A tryptophan sits in a loop of ScpB, a subunit of the bacterial SMC-Scp complex, close to a helical surface dotted with leucines and aromatic rings. That loop and surface form the heart of the site for a 63-residue minibinder.

Target sequence: MERAQLKSVLEAMIFTSEFPLSVDQAREVLGPVTQAEIVQAIEELREECGAQGRGLRIEEVAGGYRFTTKPEHFQWLKRLIRTRHERRFSLPALETLAIIAYRQPITKGEIESIRGVSSDGVLETLLERGLVKIRGRKEGLGRPILYGTTQEFLEYFGLKSLEDLPKWRKDETAETPLTDEQRQPIQTPQTAD

Starting binder: MKVDGKIKLDDEELEFEGVEMDEEQLEEIKEDPWALAAIVLQNLEEEAEYEELKRGKRKKKKR

Predicted structure:
């Protein structure tokens, strides 16, 4: 197989692979091509893709190769994400979800007491999307349903566990939100992202 | 803009670094502390989407 054809096929295989493409997987598909030839062709692709004026790069990760966007385009991709409305949650839905995540197990009445408005529609959506589940019933009159978050909640937000949520100090009464930030003007972002 | 700091909610305290928000969201937090938690989740949602998007893949749907 000619070098140009080999690179073209490898580029396509890396593009379509759900997981980083290993050299062994590439050999399985390509047959008589050596490991050294594959690695060399991929390194040539990485150099070519990494050139200025290209939006993608090839990264080596977990024993394989995959395409990723260049980090300098993060802000553009963030804007692109914000144009996608399908299945993203509204702020009211996220507020209800946050209350559940931090106060679970919690009843609908308790959620509504915190929010000051009805939560029927939002709660139905969160249940349908699988981010919230019924955890049982609270003891006492009426035995209202208790809600909590699911494993899918963790996966959706990219969390390993509930402990990865921002920490809340339980032994201190909150008096004034945003107090620590009120003494300094809010400025344009530094290089944090 | 990015906002660093701490917000006290009831008997809890929420600590942040680099929370992305605009001026309207900042005013909303002053009136509703739980709106801040919603913004944090929104940013986590965007970050998770970015990690999938930069690889050219959509987030897998569970339901």
């Amino acid at each position: 197989m000619e070098r140009a054809q080999l690179k073209s096929v490898l580029e396509a295989m890396i593009f379509t692979s759900e997981f980083p493409l290993s050299v062994d997987q590439a050999r399985e598909v390509l047959g008589p091509v050596t490991q050294a030839e594959i690695v060399q062709a991929i390194e040539e692709l990485r150099e070519e893709c990494g050139a200025q004026g290209r939006g993608l790069r090839i990264e080596e990760v977990a024993g394989g190769y995959r395409f990723t966007t260049k980090p300098e385009h993060f802000q553009w991709l963030k804007r692109l994400i914000r144009t996608r409305h399908e299945r993203r949650f509204s702020l009211p839905a996220l507020e209800t979800l946050a209350i559940i995540a931090y106060r679970q197990p919690i009843t609908k009445g308790e959620i509504e007491s915190i929010r000051g408005v009805s939560s029927d529609g939002v709660l139905e959506t969160l249940l349908e999307r699988g981010l919230v589940k019924i955890r049982g019933r609270k003891e006492g009159l009426g035995r209202p349903i208790l809600y909590g978050t699911t494993q899918e909640f963790l996966e959706y937000f990219g969390l390993k566990s509930l402990e990865d949520l921002p920490k809340w100090r339980k032994d201190e009464t909150a008096e004034t939100p945003l107090t620590d930030e009120q003494r300094q003007p809010i400025q344009t972002p530094q290089t944090a992202d | 803009m990015k906002v660093d700091g701490k917000i006290k909610l009831d008997d809890e305290e929420l600590e942040f670094e680099g929370v992305e928000m605009d001026e309207e969201q900042l005013e909303e937090i002053k009136e509703d502390p739980w709106a801040l938690a919603a913004i944090v989740l929104q940013n986590l949602e965007e970050e998770a989407e970015y990690e999938e998007l930069k690889r050219g893949k959509r987030k897998k749907k569970k339901r």

All the structures and binding effects described here are predicted by computation, and none has been measured.

In the starting model, the binder lays its second helix across the target's helices, while its second strand runs beside the loop carrying that tryptophan, W168. Each candidate is made from the best design so far, called the reference, and compared with it.

The first candidate is L41→A, in the second helix, where the leucine rests against target L97, A98 and F157. Its predicted affinity is lower than the reference's. The alanine contacts only target L94, the binder shifts, and binder L44 loses target F157. A methyl group is probably too small to fill this hydrophobic patch.

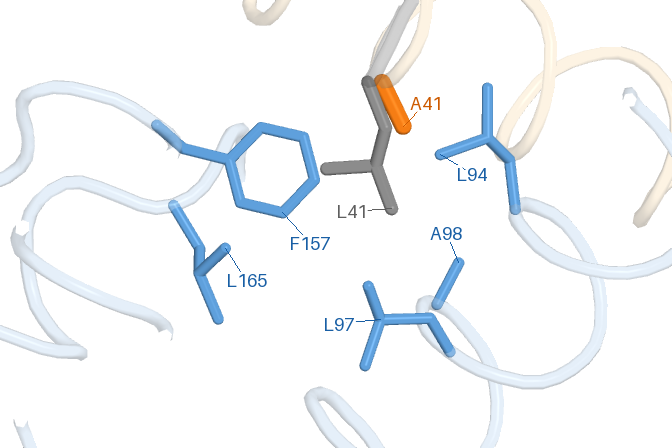
L41→A, with the old side chain in gray, the new one in orange, and target residues including L94, L97, A98 and F157 in blue. Dashes in these pictures mark polar contacts in a single prediction; a bond that most other predictions lack is treated as absent in the text.

I29→L changes a first-helix residue with no lasting target contact. It likely makes the binder neither tighter nor looser, and the reference stays. The leucine also finds no steady partner, as might be expected from swapping similar side chains outside the interface.

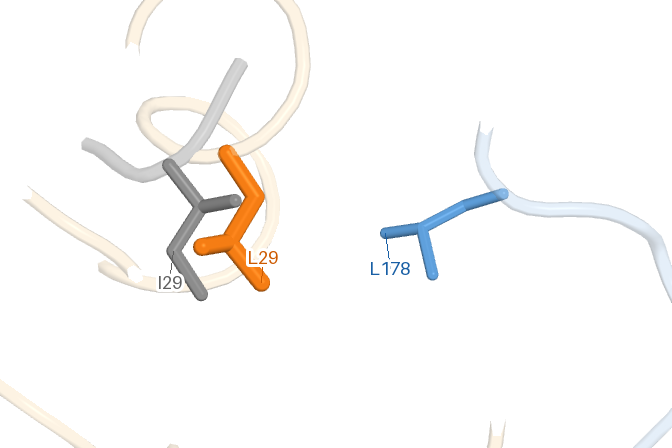
I29→L, shown with target L178.

Next come K8→Y, D10→N and A37→L together. Binder K8, in the first strand, touches target A174; loop residue D10 forms a salt bridge with target R103; and A37, in the second helix, grazes target A98, Y102 and W168. After these edits, the computed affinity is far lower. The model cannot place the binder reliably, so there are no trustworthy contacts to interpret and no single edit to blame.

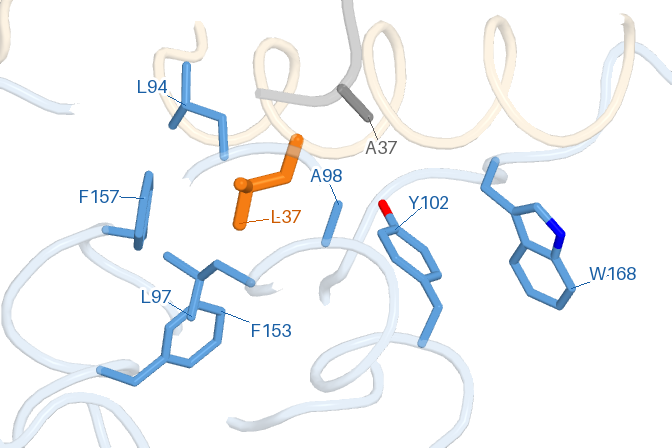
A37→L among target residues including A98, Y102 and W168.

E13→V alters the second strand, where the glutamate makes a backbone hydrogen bond and a salt bridge with target R169 but also lies near the negative target E172. With this edit, the complex is predicted to be more stable, and the candidate becomes the reference. Valine keeps the backbone bond and leans on target D171, which also gains a salt bridge with binder K8 and a backbone bond with binder D11. Removing a repulsive charge and adding a strand-favoring, branched side chain plausibly outweighs the lost salt bridge.

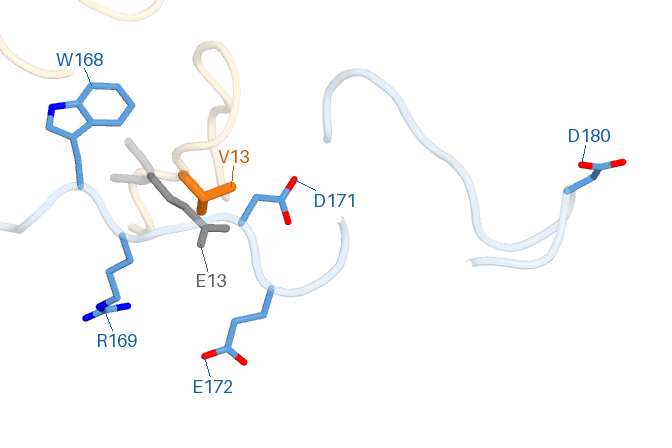
E13→V beside target W168, R169, D171 and E172.

I29→R puts a charge on the first helix, where the isoleucine still has no steady partner. The prediction is that it makes the binder bind worse. The arginine only brushes target L91, while binder A37 loses target Y102 and binder K6 ends up near the likewise positive target R169. The cost may be indirect, through disturbed packing within the binder.

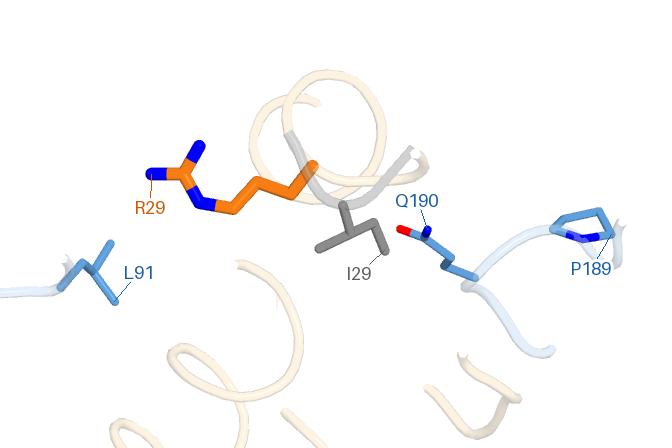
I29→R with target L91, P189 and Q190.

Another candidate combines D11→W, E45→D and R58→Q. Loop residue D11 bonds to target K170 and D171, while loop residue R58 has no regular contact. E45, in the second helix, lies against target R88, Y156 and F157 and hydrogen-bonds to Y156 and the backbone of F89. For this trio, modelled binding is far lower. The binder moves, and none of the new residues holds the target. Aspartate may be too short for the glutamate's bonds, or tryptophan may disrupt the loop pairing, but the effects cannot be separated.

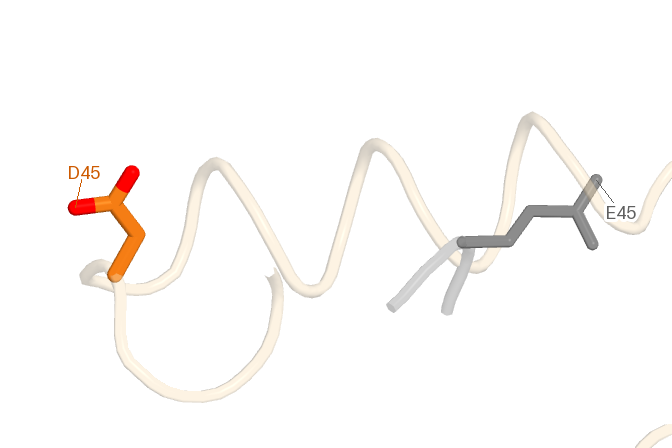
E45→D, with the old binder laid onto the new pose and no target residue near enough to draw.

W34→D replaces a second-helix tryptophan nestled among target E95, A98, I99, Y102, R103 and I114. This variant's predicted affinity is far below the reference's. Aspartate just skims target E95 and I114, and binder K8 and D11 lose their bonds to target D171. A small acid likely leaves the pocket empty while bringing negative charge close to target E95.

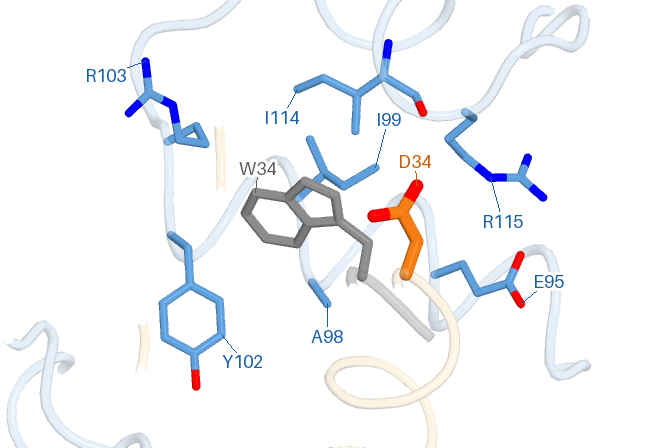
W34→D with target E95, A98, I99, Y102, R103 and I114.

K2→W, L44→M and K59→Y arrive as a set. In the first strand K2 touches target A192, in the second helix L44 meets target F157 and L159, and in the tail K59 has no stable partner. The set likely makes a looser binder. Methionine reaches additionally to target L165 and P166, but the two aromatics make only glancing contact, and binder L14 and A37 lose target K167 and Y102. Those losses may outweigh the gain, though the responsible edit is unclear.

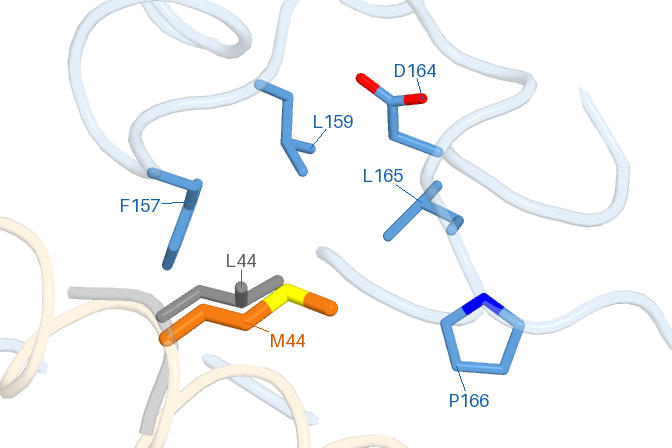
L44→M near target F157, L159, L165 and P166.

The next candidate carries V13→E, D32→N and A35→V. Binder V13 pairs with target R169 and touches D171, while loop residue D32 and second-helix A35 both sit near target E95. After the edits, the expected affinity is lower. N32 turns a repulsion into a hydrogen bond with target E95, and V35 grazes target L91, but E13 loses the backbone pairing. Since glutamate already fared worse than valine here, it is a reasonable suspect.

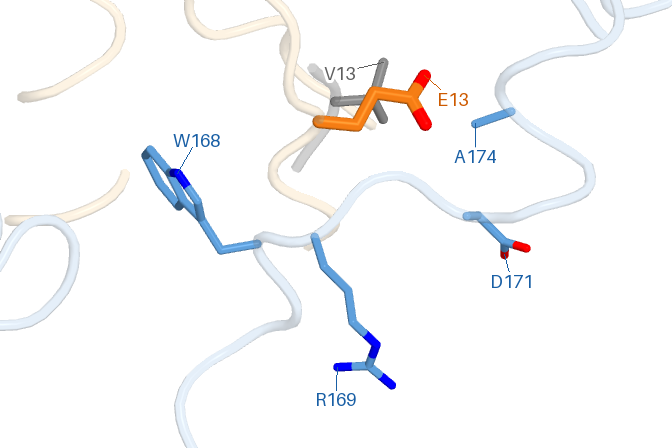
V13→E alongside target W168, R169, D171 and A174.

E49→A trims a second-helix glutamate that touches target I81 and forms a salt bridge with target R88. With alanine there, the modelled complex is about as stable as before, and the edit is not kept. The I81 contact survives and the bridge goes. Exposed ion pairs compete with water, which may be why this one seems dispensable.

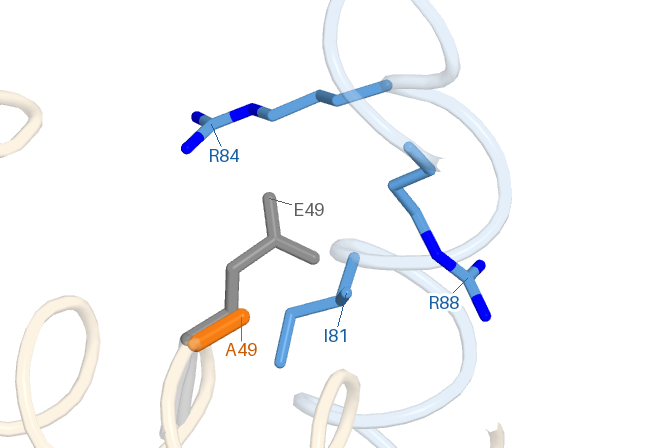
E49→A with target I81, R84 and R88.

I7→L, V13→I and L44→R span both strands and the second helix. Binder I7 rests on target W168, V13 on target R169 and D171, and L44 on target F157 and L159. The edited binder is predicted to bind much the same, so the reference holds. L7 barely reaches W168, I13 preserves the valine's contacts, and R44 keeps the leucine's partners while hydrogen-bonding to the backbone of target G158. Isoleucine branches like valine, and arginine's long stem can probably stand in for leucine, although small gains and losses could be cancelling.

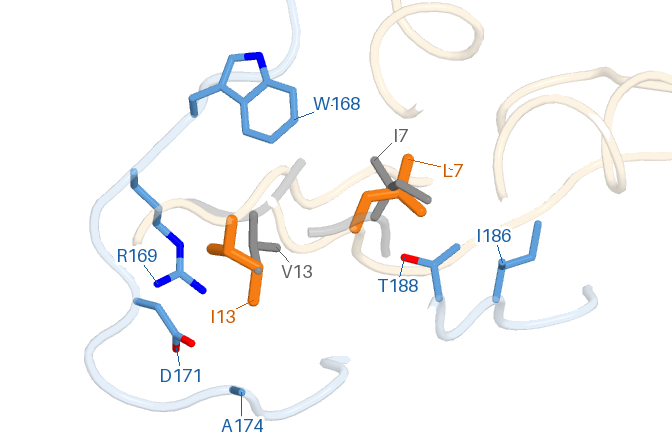
V13→I and I7→L with target residues including W168, R169 and D171.

K57→H edits a tail residue that lightly brushes target E18. For this candidate, computed binding is roughly steady, and the reference is unchanged. Histidine makes no persistent contact, suggesting that the position contributes little.

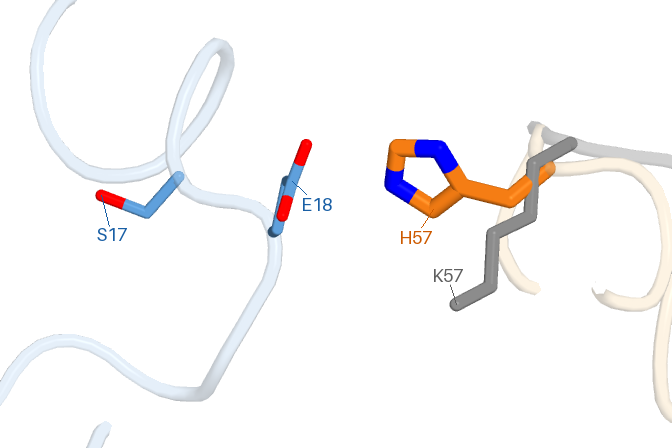
K57→H near target S17 and E18.

V13→E now appears with I29→M and R58→K. Of the old residues, only V13 holds the target, at R169 and D171. Predicted affinity for this variant is lower than for the reference. The binder shifts, E13 gives up its backbone pairing, M29 finds no partner, and K58 sits near the positive target R84. This again fits a penalty for glutamate at position 13, without isolating it.

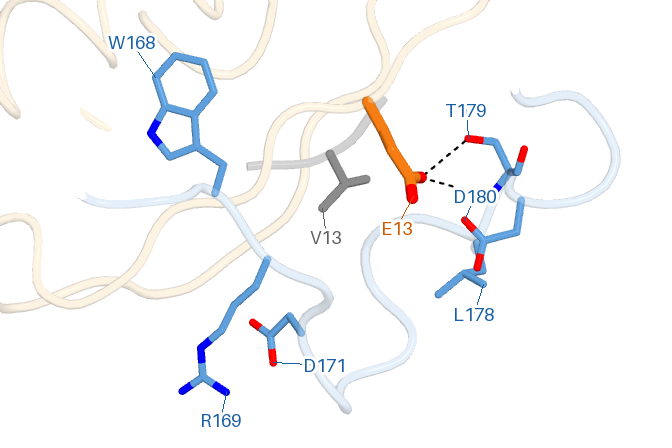
V13→E with target residues including R169, D171 and T179.

W34→F places a smaller aromatic where the tryptophan contacts target E95, A98, I99, Y102, R103 and I114. It likely yields a looser binder than the reference. Phenylalanine touches the same residues, so the list of partners does not explain the drop. Its single ring may fill the pocket less completely, which would also fit the much larger loss with aspartate.

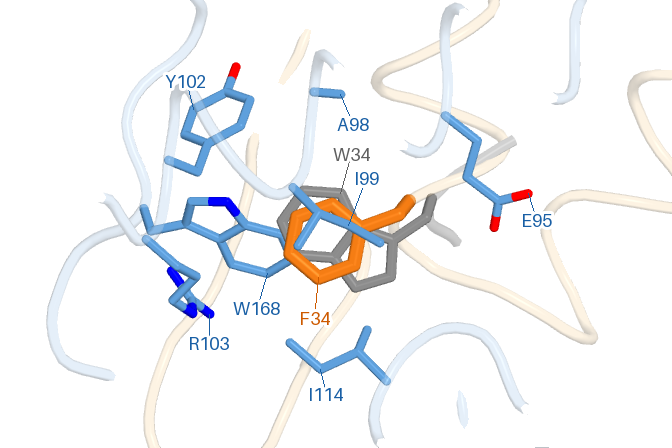
W34→F amid target residues including E95, I99, Y102 and I114.

D4→S, A35→F and A37→L change the first strand and second helix. Binder D4 has no steady contact, A35 barely reaches target E95, and A37 touches target Y102. After these edits, the predicted affinity is higher, and all three pass into the reference. F35 settles on target L91, L37 spans target Y102 and W168, and S4 skims target P185 and I186. Extra hydrophobic burial is a likely reason, though no edit can be credited alone. A37→L also belonged to an earlier set that fared far worse, so its context seems to matter.

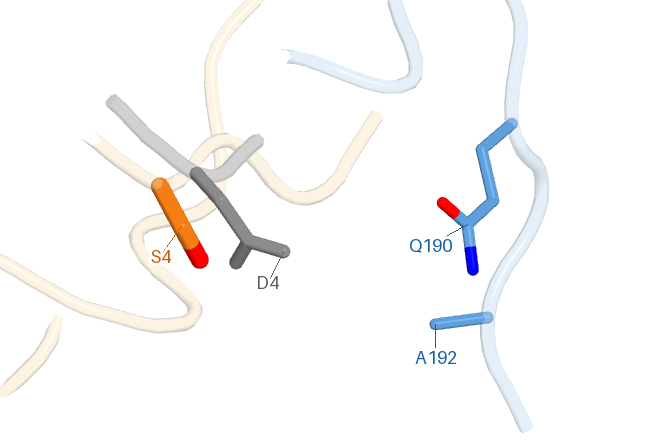
D4→S, shown with target Q190 and A192.

W34→R, K54→H and R55→W all fall in the second helix. W34 occupies its pocket around target I99 and Y102, K54 bonds through its backbone to target T68 and T69, and R55 lies against the like-charged target R66. With these edits, the complex is expected to be far less stable. H54 hydrogen-bonds to T69 and W55 rests on T68, but R34 keeps only target E95 and a bond to the backbone of target I114. The binder shifts, and its I7 and L9 leave target W168. Given the single edits at position 34, losing that tryptophan is the likeliest cause.

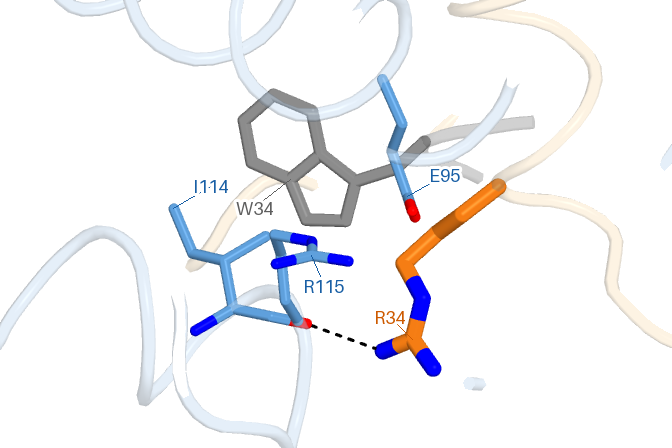
W34→R with target E95, I114 and R115, the old binder laid onto the new pose.

The best design overall carries D4→S, E13→V, A35→F and A37→L. It is predicted to bind far better than the start, with a confidently modelled interface.

Final binder: MKVSGKIKLDDEVLEFEGVEMDEEQLEEIKEDPWFLLAIVLQNLEEEAEYEELKRGKRKKKKR

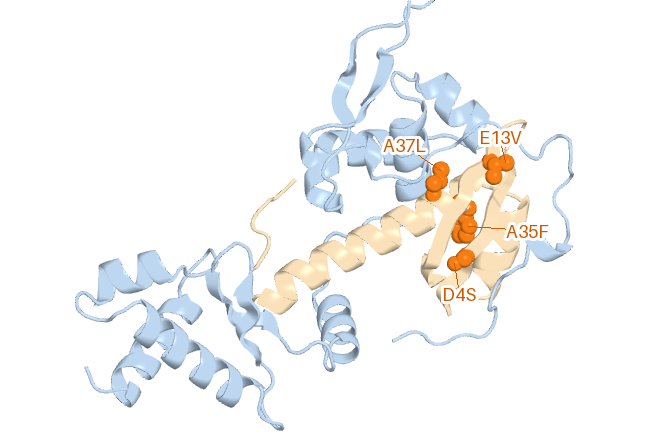
The whole final complex, with the target in pale blue, the binder in pale orange, and side chains that differ from the start as orange spheres.

The predictions favor a binder anchored by large hydrophobic side chains on its second helix: tryptophan at 34, in the pocket around target I99, Y102 and I114, and leucine at 41, against target L97, A98 and F157. Phenylalanine at 35 and leucine at 37 appear to extend that face, and glutamate at 45 supplies hydrogen bonds, though the evidence for these comes from combined edits. Along the target's W168 loop, the models favor backbone pairing with an uncharged, branched residue such as valine at binder position 13.

Binder positions 49 and 57 look tolerant. The predictions argue against shrinking either anchor, putting a charge at 34, placing arginine at 29, or setting glutamate at 13 beside the target's acidic D171 and E172.